# Designing a nanobody against an ABM domain-containing protein

A methionine on a helix marks this site on the target, an ABM domain-containing protein. More methionines lie nearby, along with a strand whose backbone is available for hydrogen bonding.

Target sequence: MKEVTLIGLLTASLFSITAQAEVIEIATFKLNDGVTVEEFTPLDKAVEMQHVSQQPGFISREAAHGDNGEWLVVVHWETIEDAEASMNSFMTAEAAKEFMSHLDANTMSMKRYSK

Starting nanobody, the first running best: QVQLQESGGGLVQPGSSLRLSCAASGFTFDYDLLHWVRQAPGKGPEWVSIITGKEDDTNYATSVKGRFSISRDNPSKTLYLQMNSLRPEDSAVYYCARIVLRDDYWTFNINHRDYRGQGTQVTVSS

Modelled complex:
Amino acid sequence: MKEVTLIGLLTASLFSITAQAEVIEIATFKLNDGVTVEEFTPLDKAVEMQHVSQQPGFISREAAHGDNGEWLVVVHWETIEDAEASMNSFMTAEAAKEFMSHLDANTMSMKRYSK
Amino acid sequence: QVQLQESGGGLVQPGSSLRLSCAASGFTFDYDLLHWVRQAPGKGPEWVSIITGKEDDTNYATSVKGRFSISRDNPSKTLYLQMNSLRPEDSAVYYCARIVLRDDYWTFNINHRDYRGQGTQVTVSS
């Protein structure tokens, strides 16, 4: 029967209500004493390839390093909900284990910006 | 007001077990990421373990995997760290903390407001 149309219209309207702003997520931290850029680079690439770039709403990721063991990661997400979901699953992802164990957690912070 | 209070530390011999507890109040317990960080004498803080709000998703630092187990009990608002086969290098002050996924800023800095109390001292003497 075709009277399911009303329910379909309501669900379609809800899906069209708002557009979400693109999110820029910036993380900074220092590597643990004795961890080199050469040692950390493959761990950084592993989290990108095996987790972050596979997440719904992923747009792009960049990494850079500074002089004193400082590391920078910038990720662009389609929505705040995509960034939240990625953070929730990242901390338990297999690739994150070695990544997290080679950095100084006390120095790690994250900040999000809306475009 | 959010409060996190660690307990269950002590002085033990190598090979022993301890169970750390973290009592939480002042927030909805069942959505946030919860984690343990430890700081050994003369060293910077080391991330130890994390658990999602859905308690079957966990991760561990390589140094503790297979020996430590993180869990949570949402009715009692308590986070646990079961530590087995303790070694002298596990000696540290252990802190629990949370990450609020919706916040536009977070940090693992143990001096940040999300760390509560003095932590709990674990000492494993050879």

All structures here are computed, and each mutation's effect is deduced from the modelled interface rather than measured. Residues are numbered sequentially along each chain, not by an antibody scheme.

1. In the binder's CDR3 loop, Phe108 nestles among the target's Met91, Met100, Ala105 and Met108, pairing backbones with the last. What does F108V do? It is predicted to diminish binding sharply, and the nanobody has no reliable placement. Valine is probably too short to reach into this hydrophobic patch.

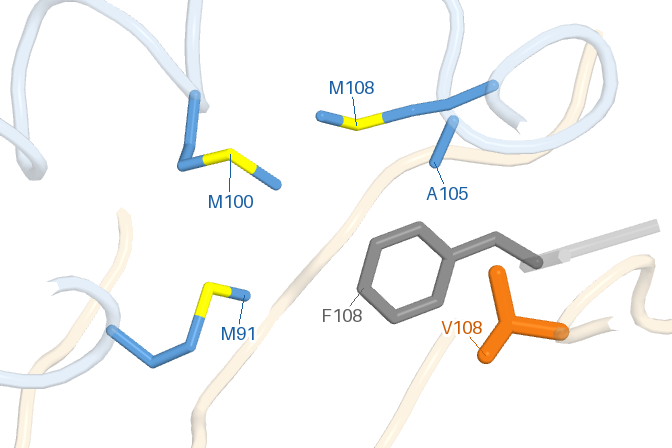
F108V overlaid on the earlier pose, with the old side chain gray, the new one orange, and target Met91, Met100, Ala105 and Met108 blue. Each close-up shows one of several predicted models, with close polar atoms joined by dashes; the text counts only contacts that most of the models share.

2. Binder Thr107 hydrogen-bonds to the backbone of target Met108 and touches Ser109, while binder Asn109 grazes target Asn106. How do T107N and N109H fare together? They are expected to hurt badly, leaving the new contacts uncertain. Losing threonine's hydrogen bond may be responsible, though neither mutation is isolated.

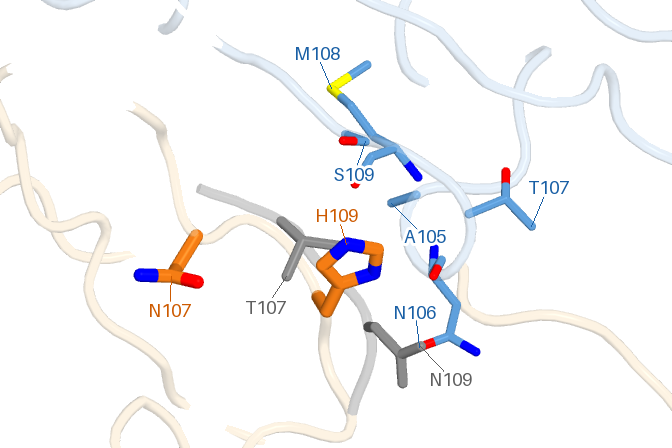
T107N and N109H beside the target stretch from Ala105 to Ser109.

3. Binder Arg102 brushes the target's Glu84 and Arg112, and the backbone of binder Asp103 hydrogen-bonds to that same Arg112. What follows from R102Y with D103G? The pair is predicted to diminish binding greatly, and no dependable complex emerges. Glycine may loosen the loop, or the two lost charges may matter.

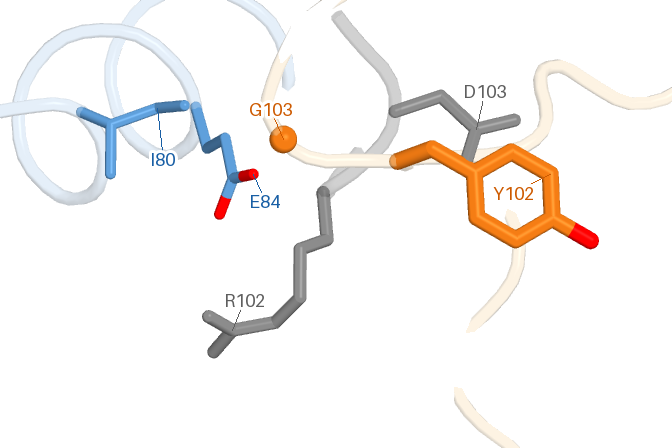
R102Y and D103G with target Ile80 and Glu84.

4. Binder Tyr105 lies against Ser109 and Lys111 on the target strand. Does Y105V help or hurt? It is expected to hurt severely, with no clear binding position. Valine generally suits strands, but it probably cannot cover these two residues as a broad ring does.

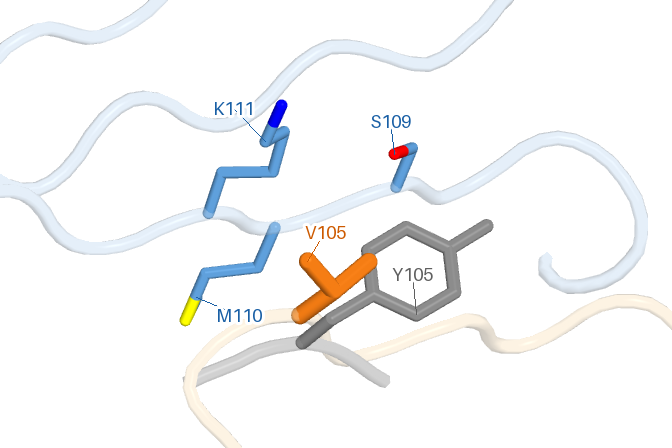
Y105V beside target Ser109, Met110 and Lys111.

5. What about Y105M, which offers target Ser109 and Lys111 a flexible side chain in place of that tyrosine? This mutation is also predicted to diminish binding steeply, and its contacts are unresolved. Length and hydrophobicity seem insufficient, suggesting a role for tyrosine's flat ring or its hydroxyl.

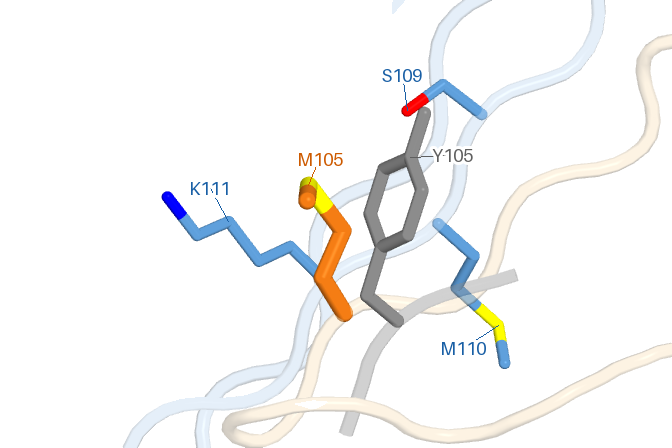
Y105M with target Ser109, Met110 and Lys111.

6. In CDR1, binder Leu33 rests on the target's helical Asn88. What is the effect of L33V? The mutation is expected to hurt a great deal, and the binder cannot be placed with confidence. Valine, one carbon shorter, may fail to reach the helix.

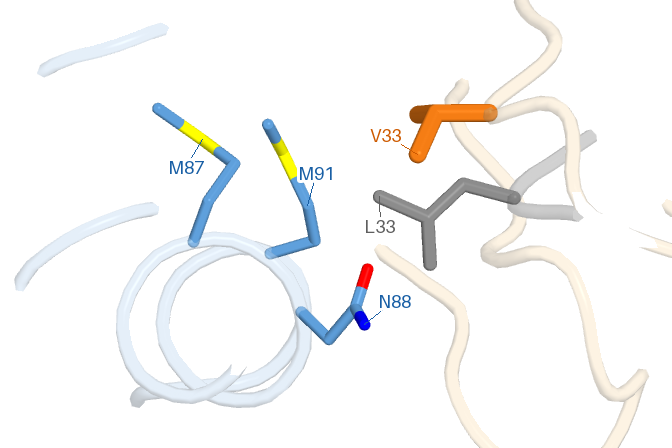
L33V near target Met87, Asn88 and Met91.

7. F108H changes the ring that binder Phe108 presents to target Met91, Met100, Ala105 and Met108. How does this design compare with the running best? Histidine is predicted to diminish binding drastically, with no trustworthy pose. Its polar ring probably suits the methionines poorly, so aromatic shape alone seems inadequate.

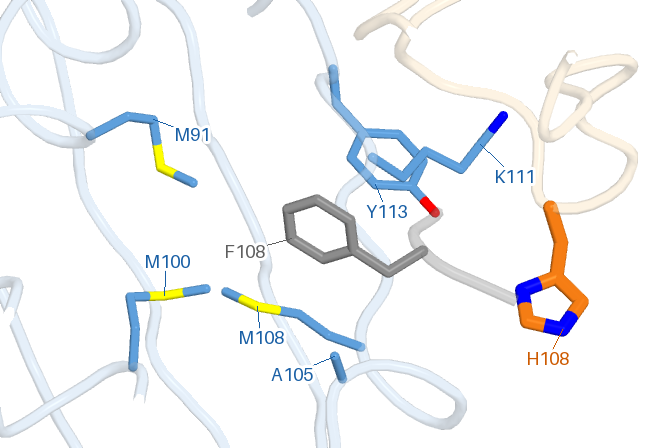
F108H overlaid on the earlier pose, with target residues including Met91, Met100, Ala105 and Met108.

8. In CDR2, binder Asn59 hydrogen-bonds to the backbone of target Met91 and contacts Thr92 and Lys97. What happens with N59Y? It is expected to hurt heavily, leaving the complex poorly defined. A bulky tyrosine is unlikely to reproduce the short amide's hydrogen bond and may crowd the helix.

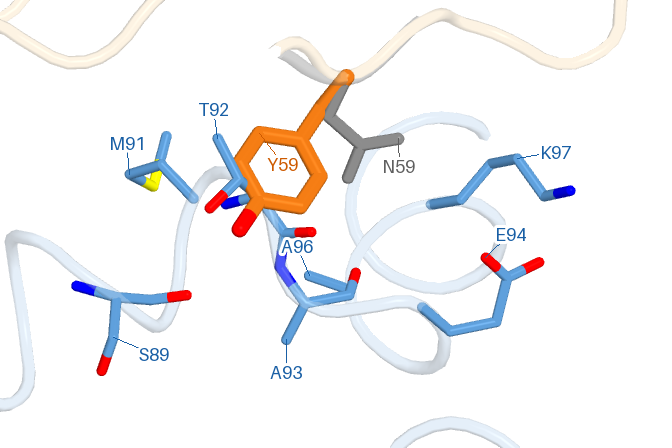
N59Y overlaid on the earlier pose, with target residues including Met91, Thr92 and Lys97.

9. N59S shortens the binder asparagine that bonds to target Met91, and N109M replaces the one skimming target Asn106. What do they do together? They are predicted to diminish binding strongly, and no settled pose results. Serine may be too short for the hydrogen bond, which would fit a need for asparagine's exact reach, but N109M could also contribute.

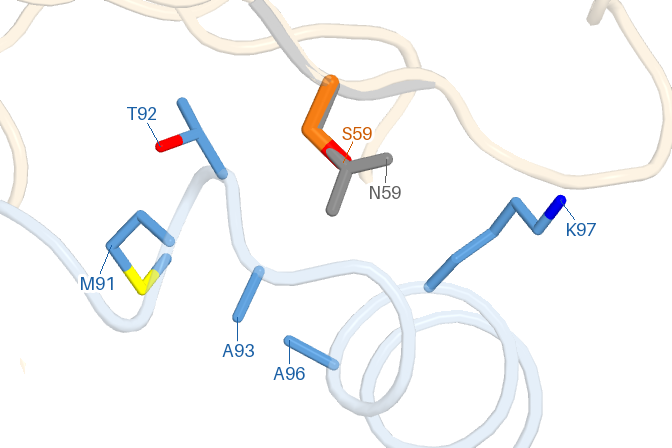
N59S overlaid on the earlier pose, near target Met91, Thr92 and Lys97.

10. Binder Thr107 bonds to the target's Met108 backbone and leans on Ser109. What comes of T107V, which swaps its hydroxyl for a methyl? The swap is expected to hurt badly, and the new contacts cannot be trusted. Because valine nearly matches threonine in shape, the hydroxyl's hydrogen bond is the likely loss.

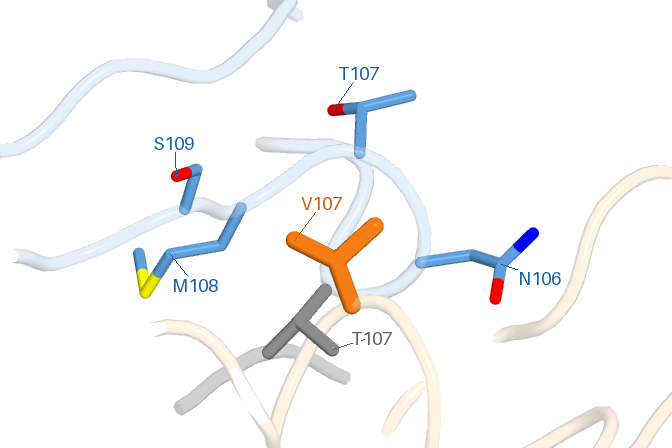
T107V beside the target stretch from Asn106 to Ser109.

11. Binder Arg102 lightly contacts target Glu84 and Arg112, while binder Thr107 engages target Met108 and Ser109. How does R102H with T107N fare? The combination is predicted to diminish binding sharply, without a credible pose. Every design replacing Thr107 has suffered, which points to the threonine, although R102H cannot be cleared.

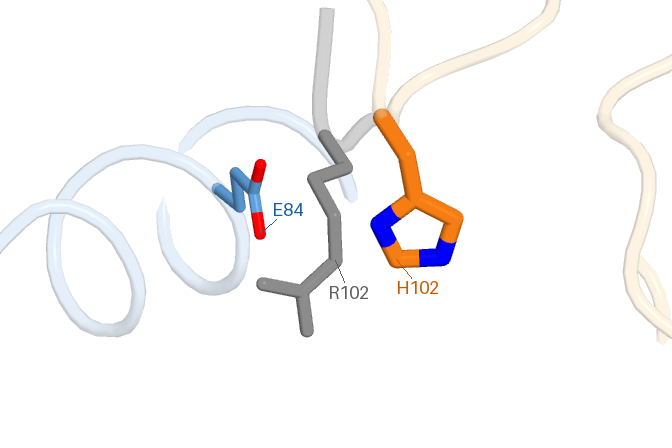
R102H with target Glu84.

12. F108M puts a flexible, sulfur-containing chain where binder Phe108 meets target Met91, Met100, Ala105 and Met108. What is the result? It is predicted to boost binding greatly, and this design becomes the running best. The new methionine contacts target Met91 and Ala105 and keeps the backbone pairing with target Met108, while binder Thr52 gains a contact with target Thr92. Longer than valine, less polar than histidine and more pliable than phenylalanine, methionine may let the interface settle more comfortably.

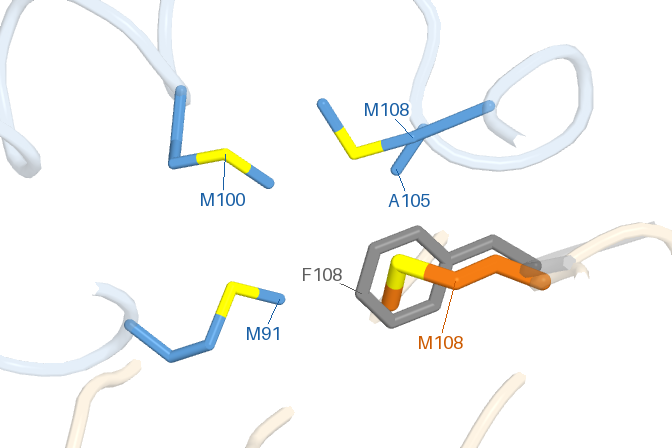
F108M among target Met91, Met100, Ala105 and Met108.

13. With F108M carried forward, binder Leu101 sits against target Met87 and Asn88, and its backbone bonds to target Arg112. The backbone of binder Ile110 bonds to target Asn106. What do L101N and I110P do? They are expected to hurt severely, leaving the binding position in doubt. Asparagine gives up hydrophobic surface and proline constrains the backbone, so either could be responsible.

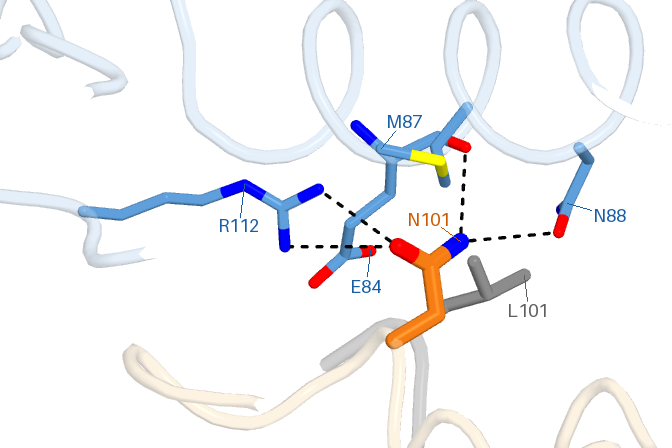
L101N with target Glu84, Met87, Asn88 and Arg112.

14. What if L101P alone replaces the leucine that engages target Met87, Asn88 and Arg112? The mutation is predicted to diminish binding steeply. Binder Pro101 makes no consistent contact with the target, and a salt bridge between binder Asp104 and target Lys111 disappears. Proline probably both removes leucine's packing and reshapes the loop.

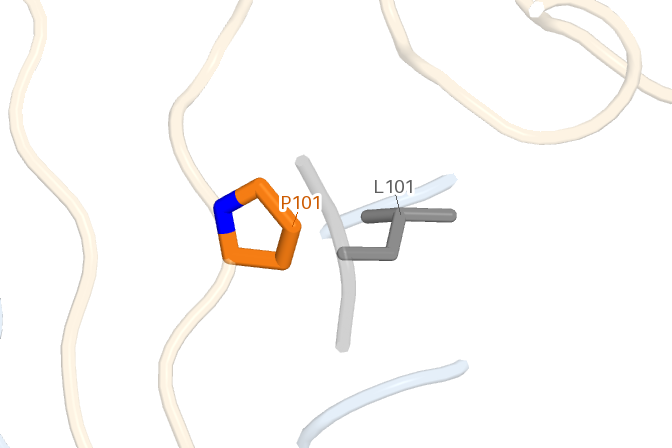
L101P, with the earlier binder overlaid on the new pose.

15. Binder Tyr105 covers target Ser109 and Lys111. Its neighbor Trp106 presses on target Met87, Met108 and Met110, pairing backbones with the last. How do Y105E and W106L fare? Together they are expected to hurt greatly, and no reliable arrangement appears. Any attraction between glutamate and target Lys111 seems unable to offset losing both rings, though tryptophan's share is unknown.

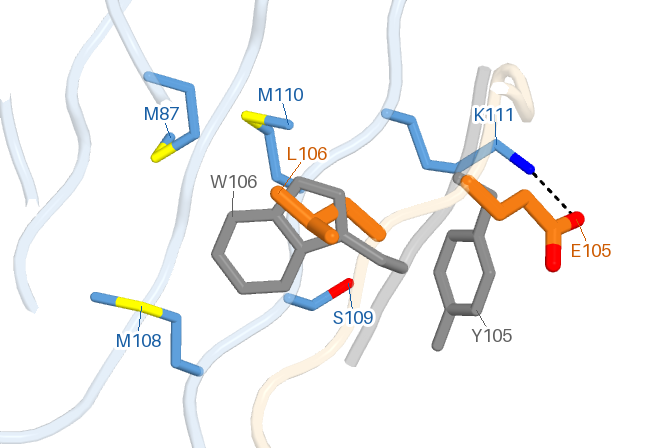
Y105E and W106L with target Met87 and the stretch from Met108 to Lys111.

16. In the running best, binder Leu101 contacts target Met87, Asn88 and Arg112, and binder Arg102 rests on target Glu84. What follows from L101N with R102M? The pair is predicted to diminish binding drastically. The nanobody adopts a different pose, with its Asn101 only grazing target Asn88 and its Met102 lying on target Met87 and Met91. Losing leucine's hydrophobic contact may let the loop shift, but the two effects cannot be separated.

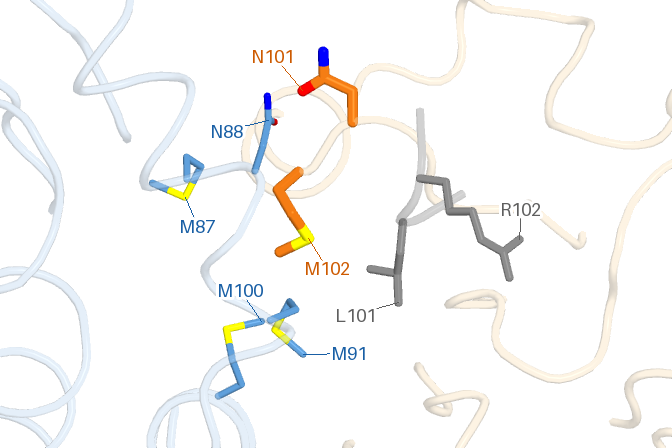
L101N and R102M with target Met87, Asn88, Met91 and Met100, the earlier binder overlaid on the new pose.

17. Binder Thr52 in CDR2 touches target Thr92, while binder Asn111 in CDR3 has no lasting target contact. What do T52N and N111E do? They are expected to help, and this design becomes the running best. Binder Asn52 just brushes target Asn88 and Thr92, and binder Glu111 makes no consistent contact. These contacts do not explain the gain, and neither mutation can be credited alone.

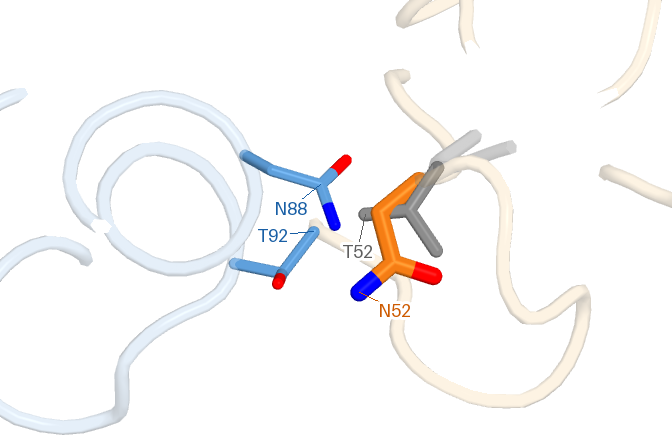
T52N near target Asn88 and Thr92.

The best design overall carries T52N, F108M and N111E, which together are predicted to boost binding far above that of the starting nanobody, with a confidently modelled interface.

Final sequence: QVQLQESGGGLVQPGSSLRLSCAASGFTFDYDLLHWVRQAPGKGPEWVSIINGKEDDTNYATSVKGRFSISRDNPSKTLYLQMNSLRPEDSAVYYCARIVLRDDYWTMNIEHRDYRGQGTQVTVSS

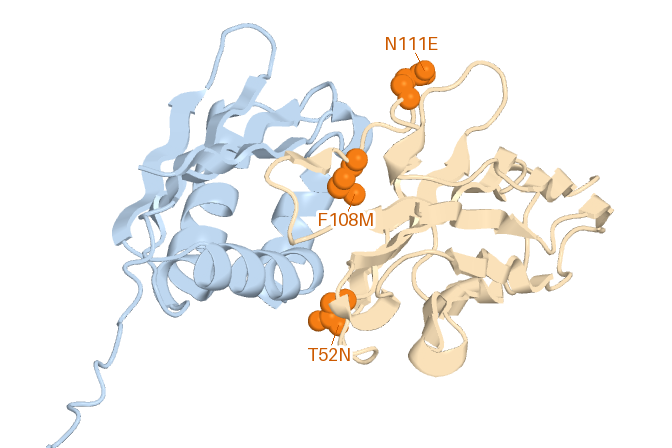
The whole final complex, with the target pale blue, the binder pale orange, and the side chains from T52N, F108M and N111E as orange spheres.

The predictions favor a binder whose CDR3 runs along the target strand, with binder residues 104, 106 and 108 pairing backbones with target Arg112, Met110 and Met108. At binder position 108, they prefer flexible, nonpolar methionine to phenylalanine, and either to valine or histidine. They also favor keeping the binder's hydrophobic Leu33 and Leu101 against the helix, its aromatic Tyr105 over target Lys111, and its small, polar Asn59 and Thr107 bonded to the target backbone. Binder Trp106 spans several target methionines and looks worth keeping, though it is never changed alone. Binder Asn52 and Glu111 are supported only as a pair. The changes to avoid, by these predictions, are shortening the hydrophobic contacts, replacing the side chains that bond to the target backbone, and putting proline, or possibly glycine, into the contacting stretch of CDR3.